# A helical minibinder against a bacterial nucleotidyltransferase domain

The target is a bacterial nucleotidyltransferase domain-containing protein, and the starting design is a 94-residue minibinder. All structures here are predicted, and every effect on binding is a judgment from modelling rather than a measurement.

Target: MGRAKKRETAKRDEIVTLSARRERYVAALARDLDDVVQQLSRMPDVQKVILFGSYAAGRRDLLTDLDTLVVMDSPLDFVARNVELARRLRAGVALDLLAYTPSEMERMRNRPFLRHALKTGKVLYERKSSS

Starting design: MSREFERALEAFKKALPVLRKYFGDEEVRRVFRLLFELAENNPKVQEFFALQLIFYIRRLPSGDPEERRREFDKLEDLVELVEFYKSRRKARRR

Modelled complex:
Amino acid sequence: MGRAKKRETAKRDEIVTLSARRERYVAALARDLDDVVQQLSRMPDVQKVILFGSYAAGRRDLLTDLDTLVVMDSPLDFVARNVELARRLRAGVALDLLAYTPSEMERMRNRPFLRHALKTGKVLYERKSSS
Amino acid sequence: MSREFERALEAFKKALPVLRKYFGDEEVRRVFRLLFELAENNPKVQEFFALQLIFYIRRLPSGDPEERRREFDKLEDLVELVEFYKSRRKARRR
Repeated sequence: MGRAKKRETAKRDEIVTLSARRERYVAALARDLDDVVQQLSRMPDVQKVILFGSYAAGRRDLLTDLDTLVVMDSPLDFVARNVELARRLRAGVALDLLAYTPSEMERMRNRPFLRHALKTGKVLYERKSSS
Repeated sequence: MSREFERALEAFKKALPVLRKYFGDEEVRRVFRLLFELAENNPKVQEFFALQLIFYIRRLPSGDPEERRREFDKLEDLVELVEFYKSRRKARRR
């Protein structure tokens, strides 16, 4: 009798703890996204930042990642650019970021990955062109 | 070889039976064979694909087959871009 009640209390405490971890994680995701967008917007070669994937679709659980496309000018090839950018950014472990040049984006935009990401993505930052 | 690449490779080996179940043997074999060949002698490519493999494996439990397919499509695009730059480098030697 006391054992069954003790197990129900422990089960309830576990559920509350998981909810608190989820809330903390979700708050960290939002903060990390804001920080990354601010860092990217300060780089003069960055033209656009697009959020896509589960976070953009409204998912908010412990399996949610930040999926981000960056459009930027760069003299580096695709791999070297993304490695260098990842080392420069102070981002949490949940950030999945890919930086394309405009010409790379045009080459790849009709392939399944980018076509879906661009169709469903949200522009978080876009540099104003001077005219 | 970077520690992040070694960890990703170990995680991949554990996930391989599950990957074969969801995506078919030929797709899995082709993509990861190309990743292995591209990464073998290039530390920057190793580091880059290690990060992408970690994200890929973390998303397998999500349960949505369409999201898993889109993650596989991403890896195929990344391989395509690496191959594109490799072939441009060869052509410039000419």

The binder meets the target with its third and fourth helices. On helix 3, Phe48 lies against target Phe78, Val79, Asn82 and Leu98, while Arg58 and Arg59 face a cluster of target aspartates. Helix 4 runs from target His116 past Phe113 and Met108 to Glu104. Each variant is built on the incumbent, the best design so far, and compared with it. Substitutions always refer to the binder.

## Helix 4 and the aspartate cluster

The first variant, p.Arg70Glu, reverses the charge of a residue resting on target His116. It is expected to hurt. Glu70 still touches the histidine and adds a hydrogen bond to it, so the contacts do not explain the loss.

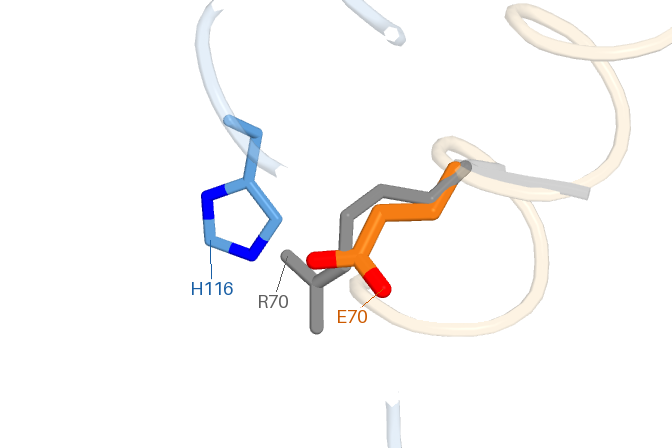
The p.Arg70Glu substitution beside target His116, with the old side chain in gray, the new one in orange and target residues in blue. Here and below, any dashes link polar atoms that lie close in one sampled model; the discussion ignores those that don't recur across predictions.

In p.Phe55Tyr/p.Arg59Glu/p.Asp73Ser, the original Phe55 covers target Ala94, Leu95 and Asp96; Arg59 forms salt bridges with target Asp65, Asp67 and Asp96; and Asp73 touches target Pro112 and Phe113. The variant comes out far behind in the prediction, with no reliable placement on the target. Repulsion between Glu59 and the aspartates is a plausible cause, though it is not tested alone.

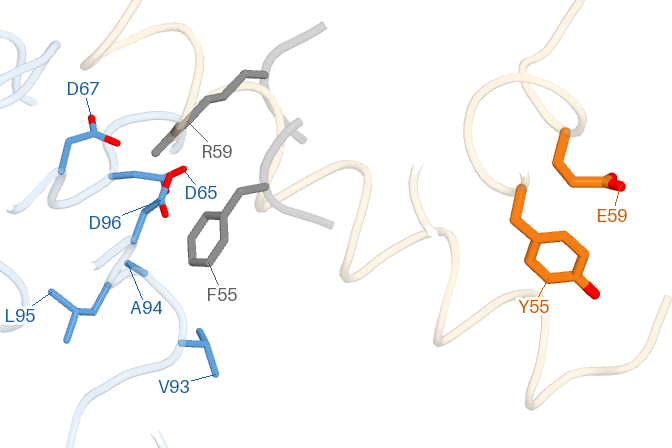
Substitutions p.Phe55Tyr and p.Arg59Glu laid onto the incumbent's pose, near target Asp65, Asp67 and residues 93 to 96.

Next, p.Glu80Ser shortens a side chain lying against target Met108 and Arg111. Predicted binding is about the same, and the incumbent stays. Ser80 only grazes those residues, which suggests that this packing contributes little.

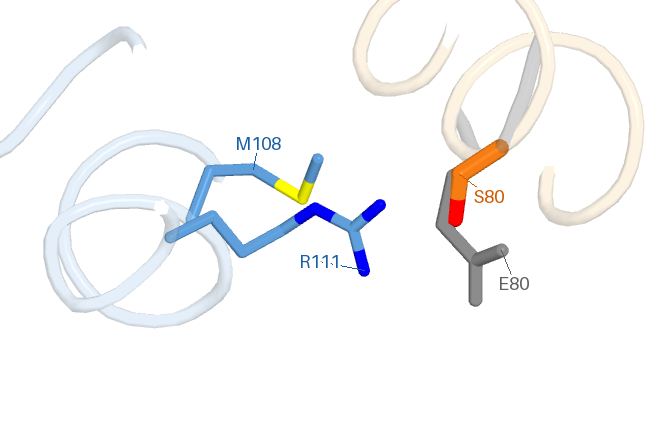
The p.Glu80Ser substitution with target Met108 and Arg111.

The variant p.Glu80Leu/p.Phe84Asn/p.Tyr85Arg changes that glutamate along with Phe84, which rests on target Arg107, and Tyr85, which touches target Asp77 and Phe78 and hydrogen-bonds to Glu104. It is expected to hurt badly. No dependable pose emerges. Losing both aromatic rings and an acid beside the target's arginines could all contribute.

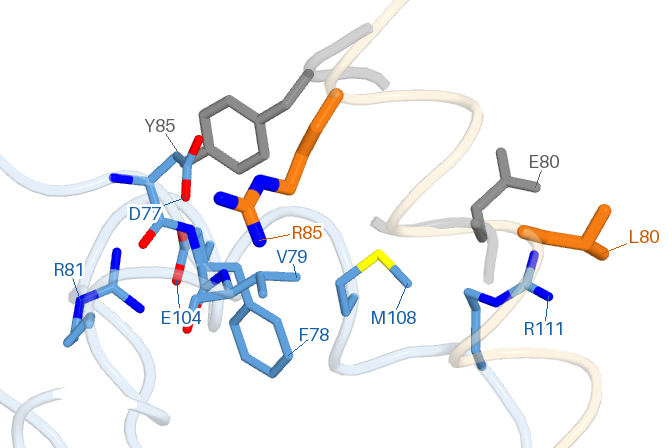
Substitutions p.Tyr85Arg and p.Glu80Leu laid onto the incumbent's pose, near target Asp77, Phe78, Glu104, Met108 and Arg111.

With p.Asp77Glu, the binder gains a methylene at a position that touches target Met108 and makes a salt bridge with Arg111. This is expected to help, and the variant becomes the incumbent. Glu77 packs against target Met108, Arg111, Pro112 and Phe113 and hydrogen-bonds to the backbone of Phe113 and Leu114. Binder Glu80 takes over the salt bridge to Arg111 in place of its packing there, while binder Lys74 loses touch with target Leu98. The extra length probably lets the carboxylate reach backbone NH groups at the start of a target helix, a classic site for a negative charge.

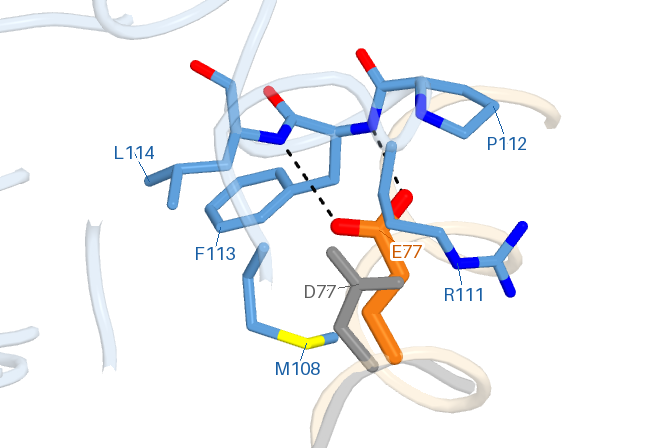
The p.Asp77Glu substitution with target Met108, Arg111, Pro112, Phe113 and Leu114.

Then p.Tyr85Gln replaces a ring that now packs against and hydrogen-bonds to target Glu104. The prediction is essentially level, so the substitution is not kept. Gln85 preserves the hydrogen bond and adds another to the backbone of target Phe78, and binder Leu81 now touches Glu104. These gains may simply offset the lost ring.

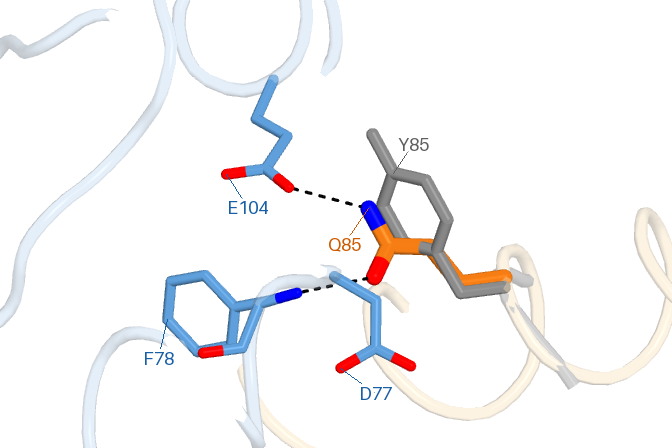
The p.Tyr85Gln substitution with target Asp77, Phe78 and Glu104.

## Across helices 3 and 4

In p.Lys44Asp/p.Val45Ile/p.Glu77Asp, the old Lys44 and Val45 touch target Ala80 and Val79 respectively, and Glu77 holds the backbone of target Phe113 and Leu114. The variant falls far behind in the prediction. The binder shifts: Asp44 and Ile45 only brush target Val79, Asp77 finds no stable partner, and binder Glu47 and Val82 come away from target Val83 and Val79. Shortening residue 77 likely contributes, but the helix 3 changes may too.

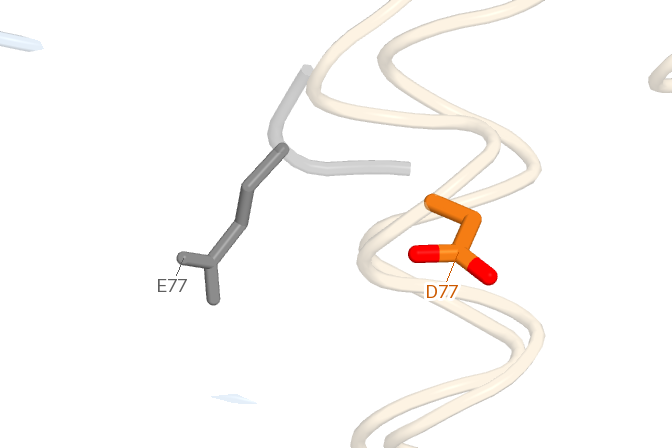
The p.Glu77Asp substitution with the incumbent laid onto the variant's pose, where no target residue is close enough to be drawn.

The set p.Glu47Ala/p.Arg58Glu/p.Glu80Tyr replaces residues that form salt bridges with target Arg87, Asp65 and Arg111, in that order; Glu47 also touches target Val83. It is expected to hurt severely. The model cannot place this binder with confidence, perhaps because those charge pairs vanish together and Glu58 would face another acid.

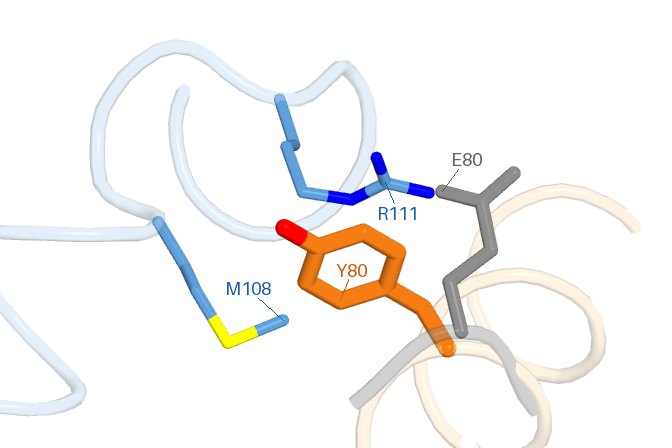
The p.Glu80Tyr substitution with target Met108 and Arg111.

For p.Phe55Ile/p.Glu77Asp/p.Phe84Glu, the outgoing residues are Phe55, spread over target Asp65 and residues 94 to 96; Glu77, at the Phe113 backbone; and Phe84, on target Arg107. The variant comes out behind in the prediction. Ile55 reaches only Asp96, Asp77 trades the backbone hydrogen bonds for a salt bridge with target Arg111, and binder Glu80 loses its own bridge there. Glu84 pairs with Arg107, but apparently this does not make up for the losses.

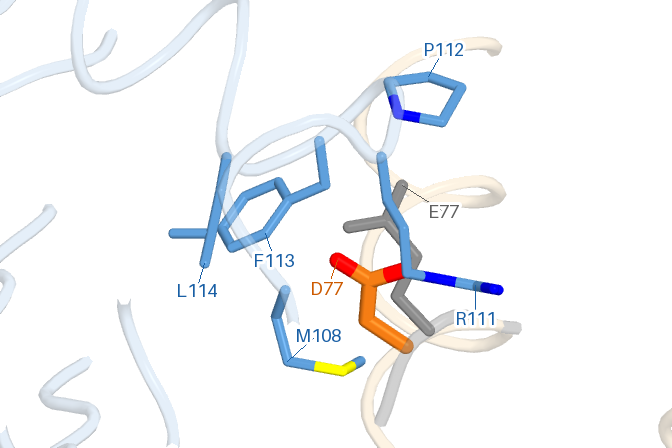
The p.Glu77Asp substitution with target Met108 and residues 111 to 114.

The variant p.Phe55Pro/p.Arg59Lys/p.Arg70Tyr alters the same ring at 55, the arginine in the target's aspartate cluster, and the arginine on target His116. This is expected to hurt. Pro55 hardly meets the target, and Lys59 pairs with Asp65 and Asp67 but not Asp96. Tyr70 spreads over target Phe52, Phe113 and His116. The weakened contacts on helix 3, perhaps with distortion from proline, seem to outweigh that added packing.

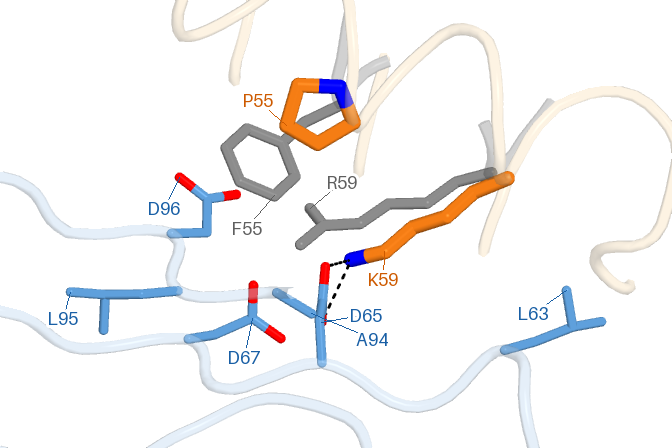
Substitutions p.Arg59Lys and p.Phe55Pro with target Leu63, Asp65, Asp67 and residues 94 to 96.

In p.Lys74Leu/p.Glu77Gln/p.Leu78Met, Lys74 starts out paired with target Asp96 and touching Phe113, Glu77 bonded to the target backbone, and Leu78 against target Phe78 and Leu98. The prediction puts the variant far behind, without a trustworthy pose. Neutralizing both charges may be responsible, although the methionine's role cannot be separated.

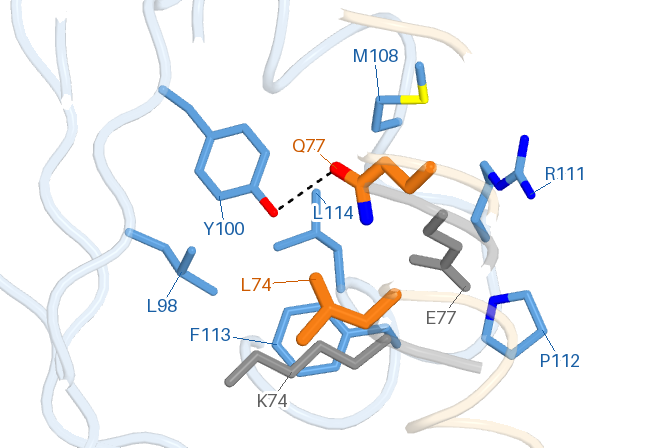
Substitutions p.Glu77Gln and p.Lys74Leu with target Leu98, Tyr100, Met108 and residues 111 to 114.

## Positions 44 and 55

On its own, p.Lys44Leu removes a charged side chain that touches target Ala80. It is expected to hurt. Leu44 contacts target Val83 instead, and farther away binder Glu71 sits close to target Asp67 and Asp96. That meeting of like charges could be the cost, though the link to position 44 is unclear.

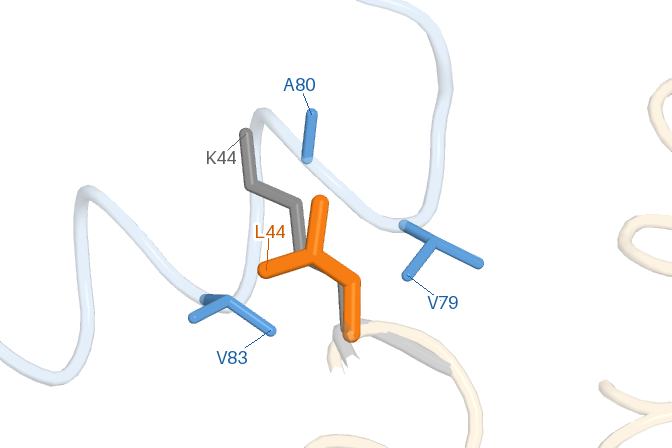
The p.Lys44Leu substitution with target Val79, Ala80 and Val83.

Another single substitution, p.Phe55Leu, replaces the ring over target Asp65, Ala94, Leu95 and Asp96. It comes out behind in the prediction. Like isoleucine earlier, Leu55 touches only Asp96. The flat phenyl ring probably covers this stretch of the target in a way that smaller branched side chains cannot.

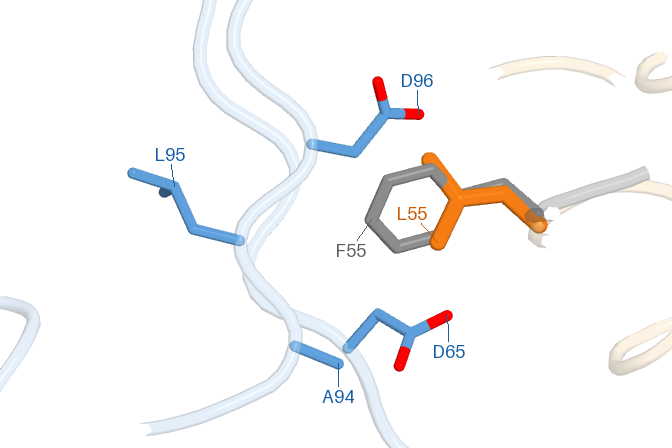
The p.Phe55Leu substitution with target Asp65, Ala94, Leu95 and Asp96.

## The C-terminal part of helix 4

The variant p.Glu80Asp/p.Phe84Trp/p.Tyr85Gln changes the salt-bridge partner of target Arg111, the ring on target Arg107, and the hydrogen-bond partner of target Glu104. It comes out ahead in the prediction, and all three substitutions pass into the new incumbent. Asp80 keeps the salt bridge, Trp84 lies on Arg107, and Gln85 bonds to target Glu104 and the Phe78 backbone. Since Gln85 alone made no difference, the gain presumably involves 80, 84 or the combination. A larger ring against arginine is chemically attractive, but no variant isolates it.

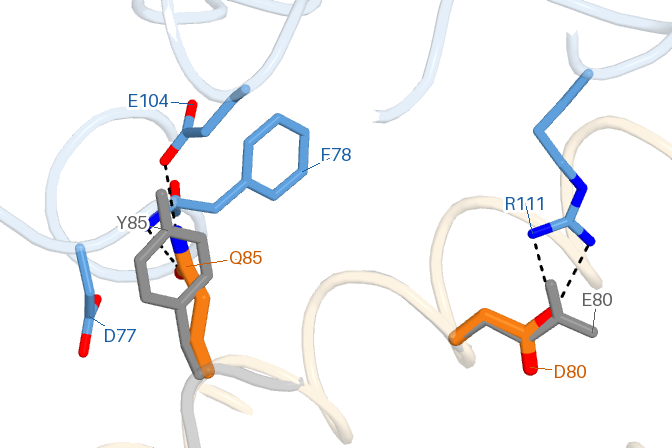
Substitutions p.Tyr85Gln and p.Glu80Asp with target Asp77, Phe78, Glu104 and Arg111.

## Sites on both helices

In p.Lys44Leu/p.Glu77Asp/p.Arg89Lys, the binder's original residues meet target Ala80, the Phe113 and Leu114 backbone, and, through a salt bridge, target Asp77. The variant is expected to hurt greatly, and its position on the target is uncertain. Leu44 and Asp77 have each fared worse than the incumbent's residue in a direct comparison, so their costs may add.

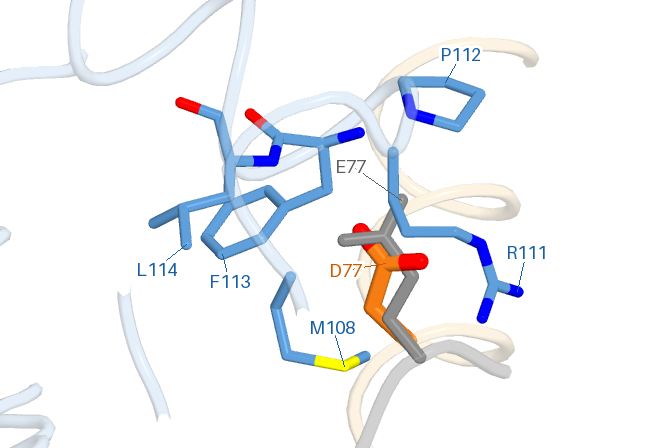
The p.Glu77Asp substitution laid onto the incumbent's pose, near target Met108 and residues 111 to 114.

The related p.Lys44Leu/p.Phe55Ile/p.Arg89Lys changes the same lysine and arginine, together with the ring over target residues 94 to 96. It lands far behind in the prediction, again without a credible pose. Reduced coverage at 55 may compound the cost of Leu44; the effect of Lys89 remains unknown.

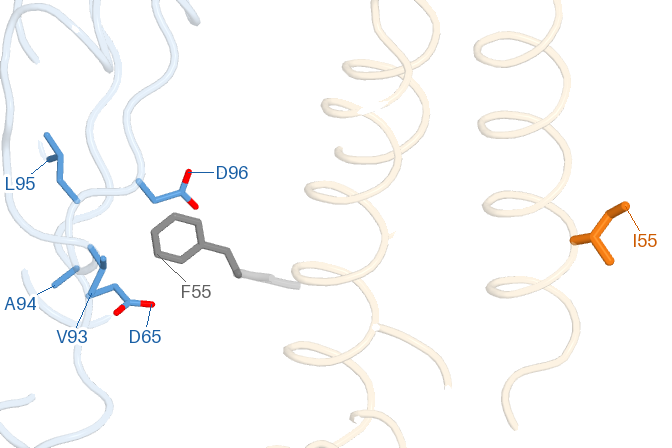
The p.Phe55Ile substitution laid onto the incumbent's pose, near target Asp65 and residues 93 to 96.

With p.Phe55Trp/p.Glu77Phe/p.Leu78Met, the substitutions fall on that ring, the backbone-bonded glutamate, and the leucine against target Phe78 and Leu98. A large loss of binding is predicted. Phe77 packs broadly, even reaching target Tyr100, but its ring cannot replace the backbone hydrogen bonds. Trp55 loses Asp96, Met78 loses Leu98, and binder Glu47 parts from target Val83 and Arg87. Added bulk seems a poor trade for these specific contacts.

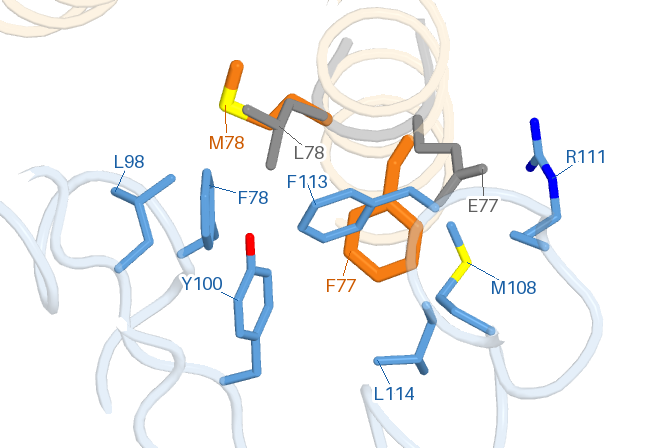
Substitutions p.Glu77Phe and p.Leu78Met with target Phe78, Leu98, Tyr100, Met108, Arg111, Phe113 and Leu114.

The combination p.Glu47Leu/p.Arg58Met/p.Glu77Ala puts nonpolar residues in place of those engaging target Arg87, Asp65 and the Phe113 backbone. It is expected to hurt badly. No convincing pose is found, plausibly because polar anchors on both helices go at once.

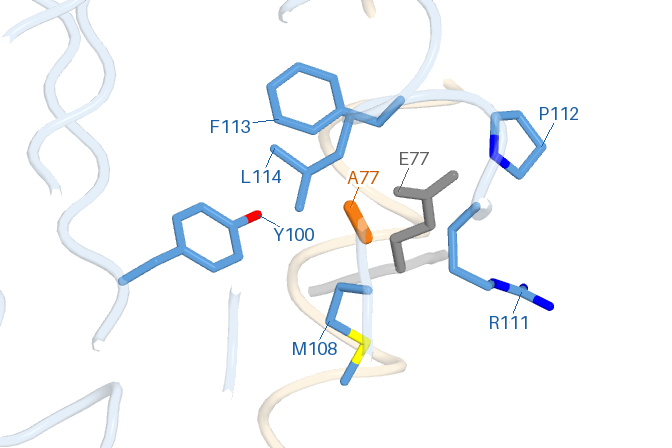
The p.Glu77Ala substitution with target Tyr100, Met108 and residues 111 to 114.

In p.Lys44Leu/p.Glu47Arg/p.Arg59Ala, the old residues respectively touch target Ala80, pair with target Arg87, and bridge target Asp65, Asp67 and Asp96. The variant comes out far behind in the prediction and has no well-defined pose. Arg47 would face a like charge and Ala59 would leave the aspartates without a key partner, either of which could add to the cost of Leu44.

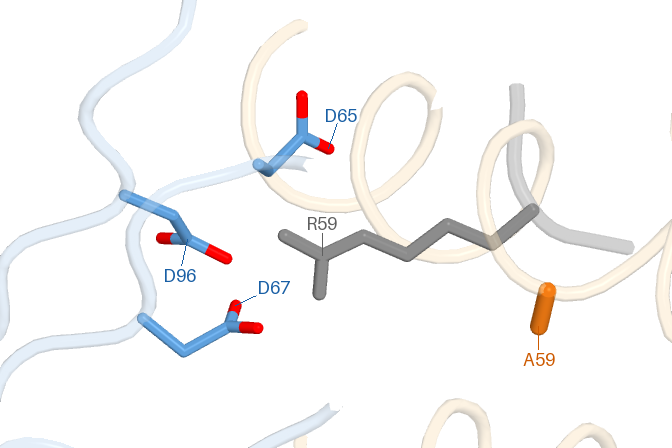
The p.Arg59Ala substitution laid onto the incumbent's pose, near target Asp65, Asp67 and Asp96.

## The resulting complex

The best design overall carries p.Asp77Glu/p.Glu80Asp/p.Phe84Trp/p.Tyr85Gln. It comes out far ahead of the start in the prediction, with a confidently modelled interface.

Final design: MSREFERALEAFKKALPVLRKYFGDEEVRRVFRLLFELAENNPKVQEFFALQLIFYIRRLPSGDPEERRREFDKLEELVDLVEWQKSRRKARRR

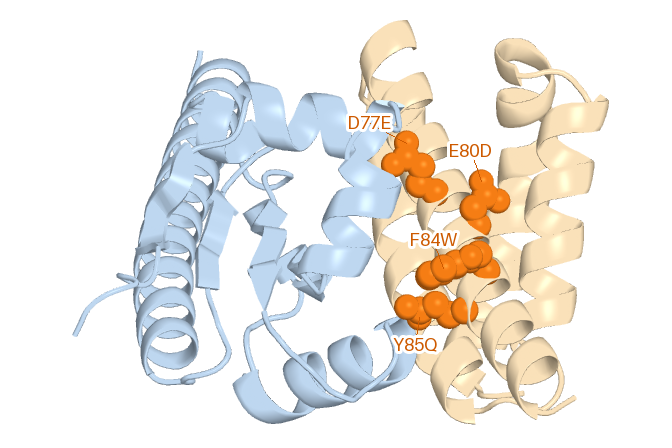
The whole final complex, with the target in pale blue, the binder in pale orange and side chains that differ from the start as orange spheres.

## What the target asks of a binder

The predictions most clearly favor glutamate at binder position 77, long enough to reach the backbone of target Phe113 and Leu114, and phenylalanine at 55, covering target residues 94 to 96. Single substitutions also favor Lys44 over leucine and Arg70 over glutamate.

The modelled hydrophobic center places binder Phe48, Leu78 and Leu81 around target Phe78, although none is tested alone. Around it, the favored designs match charges: binder Arg58, Arg59 and Lys74 face the target's aspartate cluster, Glu47 faces target Arg87, and Arg89 faces target Asp77. That evidence comes from combined substitutions. Toward the end of helix 4, the preferred set is an acid at 80 for target Arg111, tryptophan at 84 on target Arg107, and glutamine at 85 for target Glu104.

The predictions argue against shortening Glu77 or shrinking Phe55 and, less directly, against placing like charges across the interface or trading its polar anchors for hydrophobic side chains.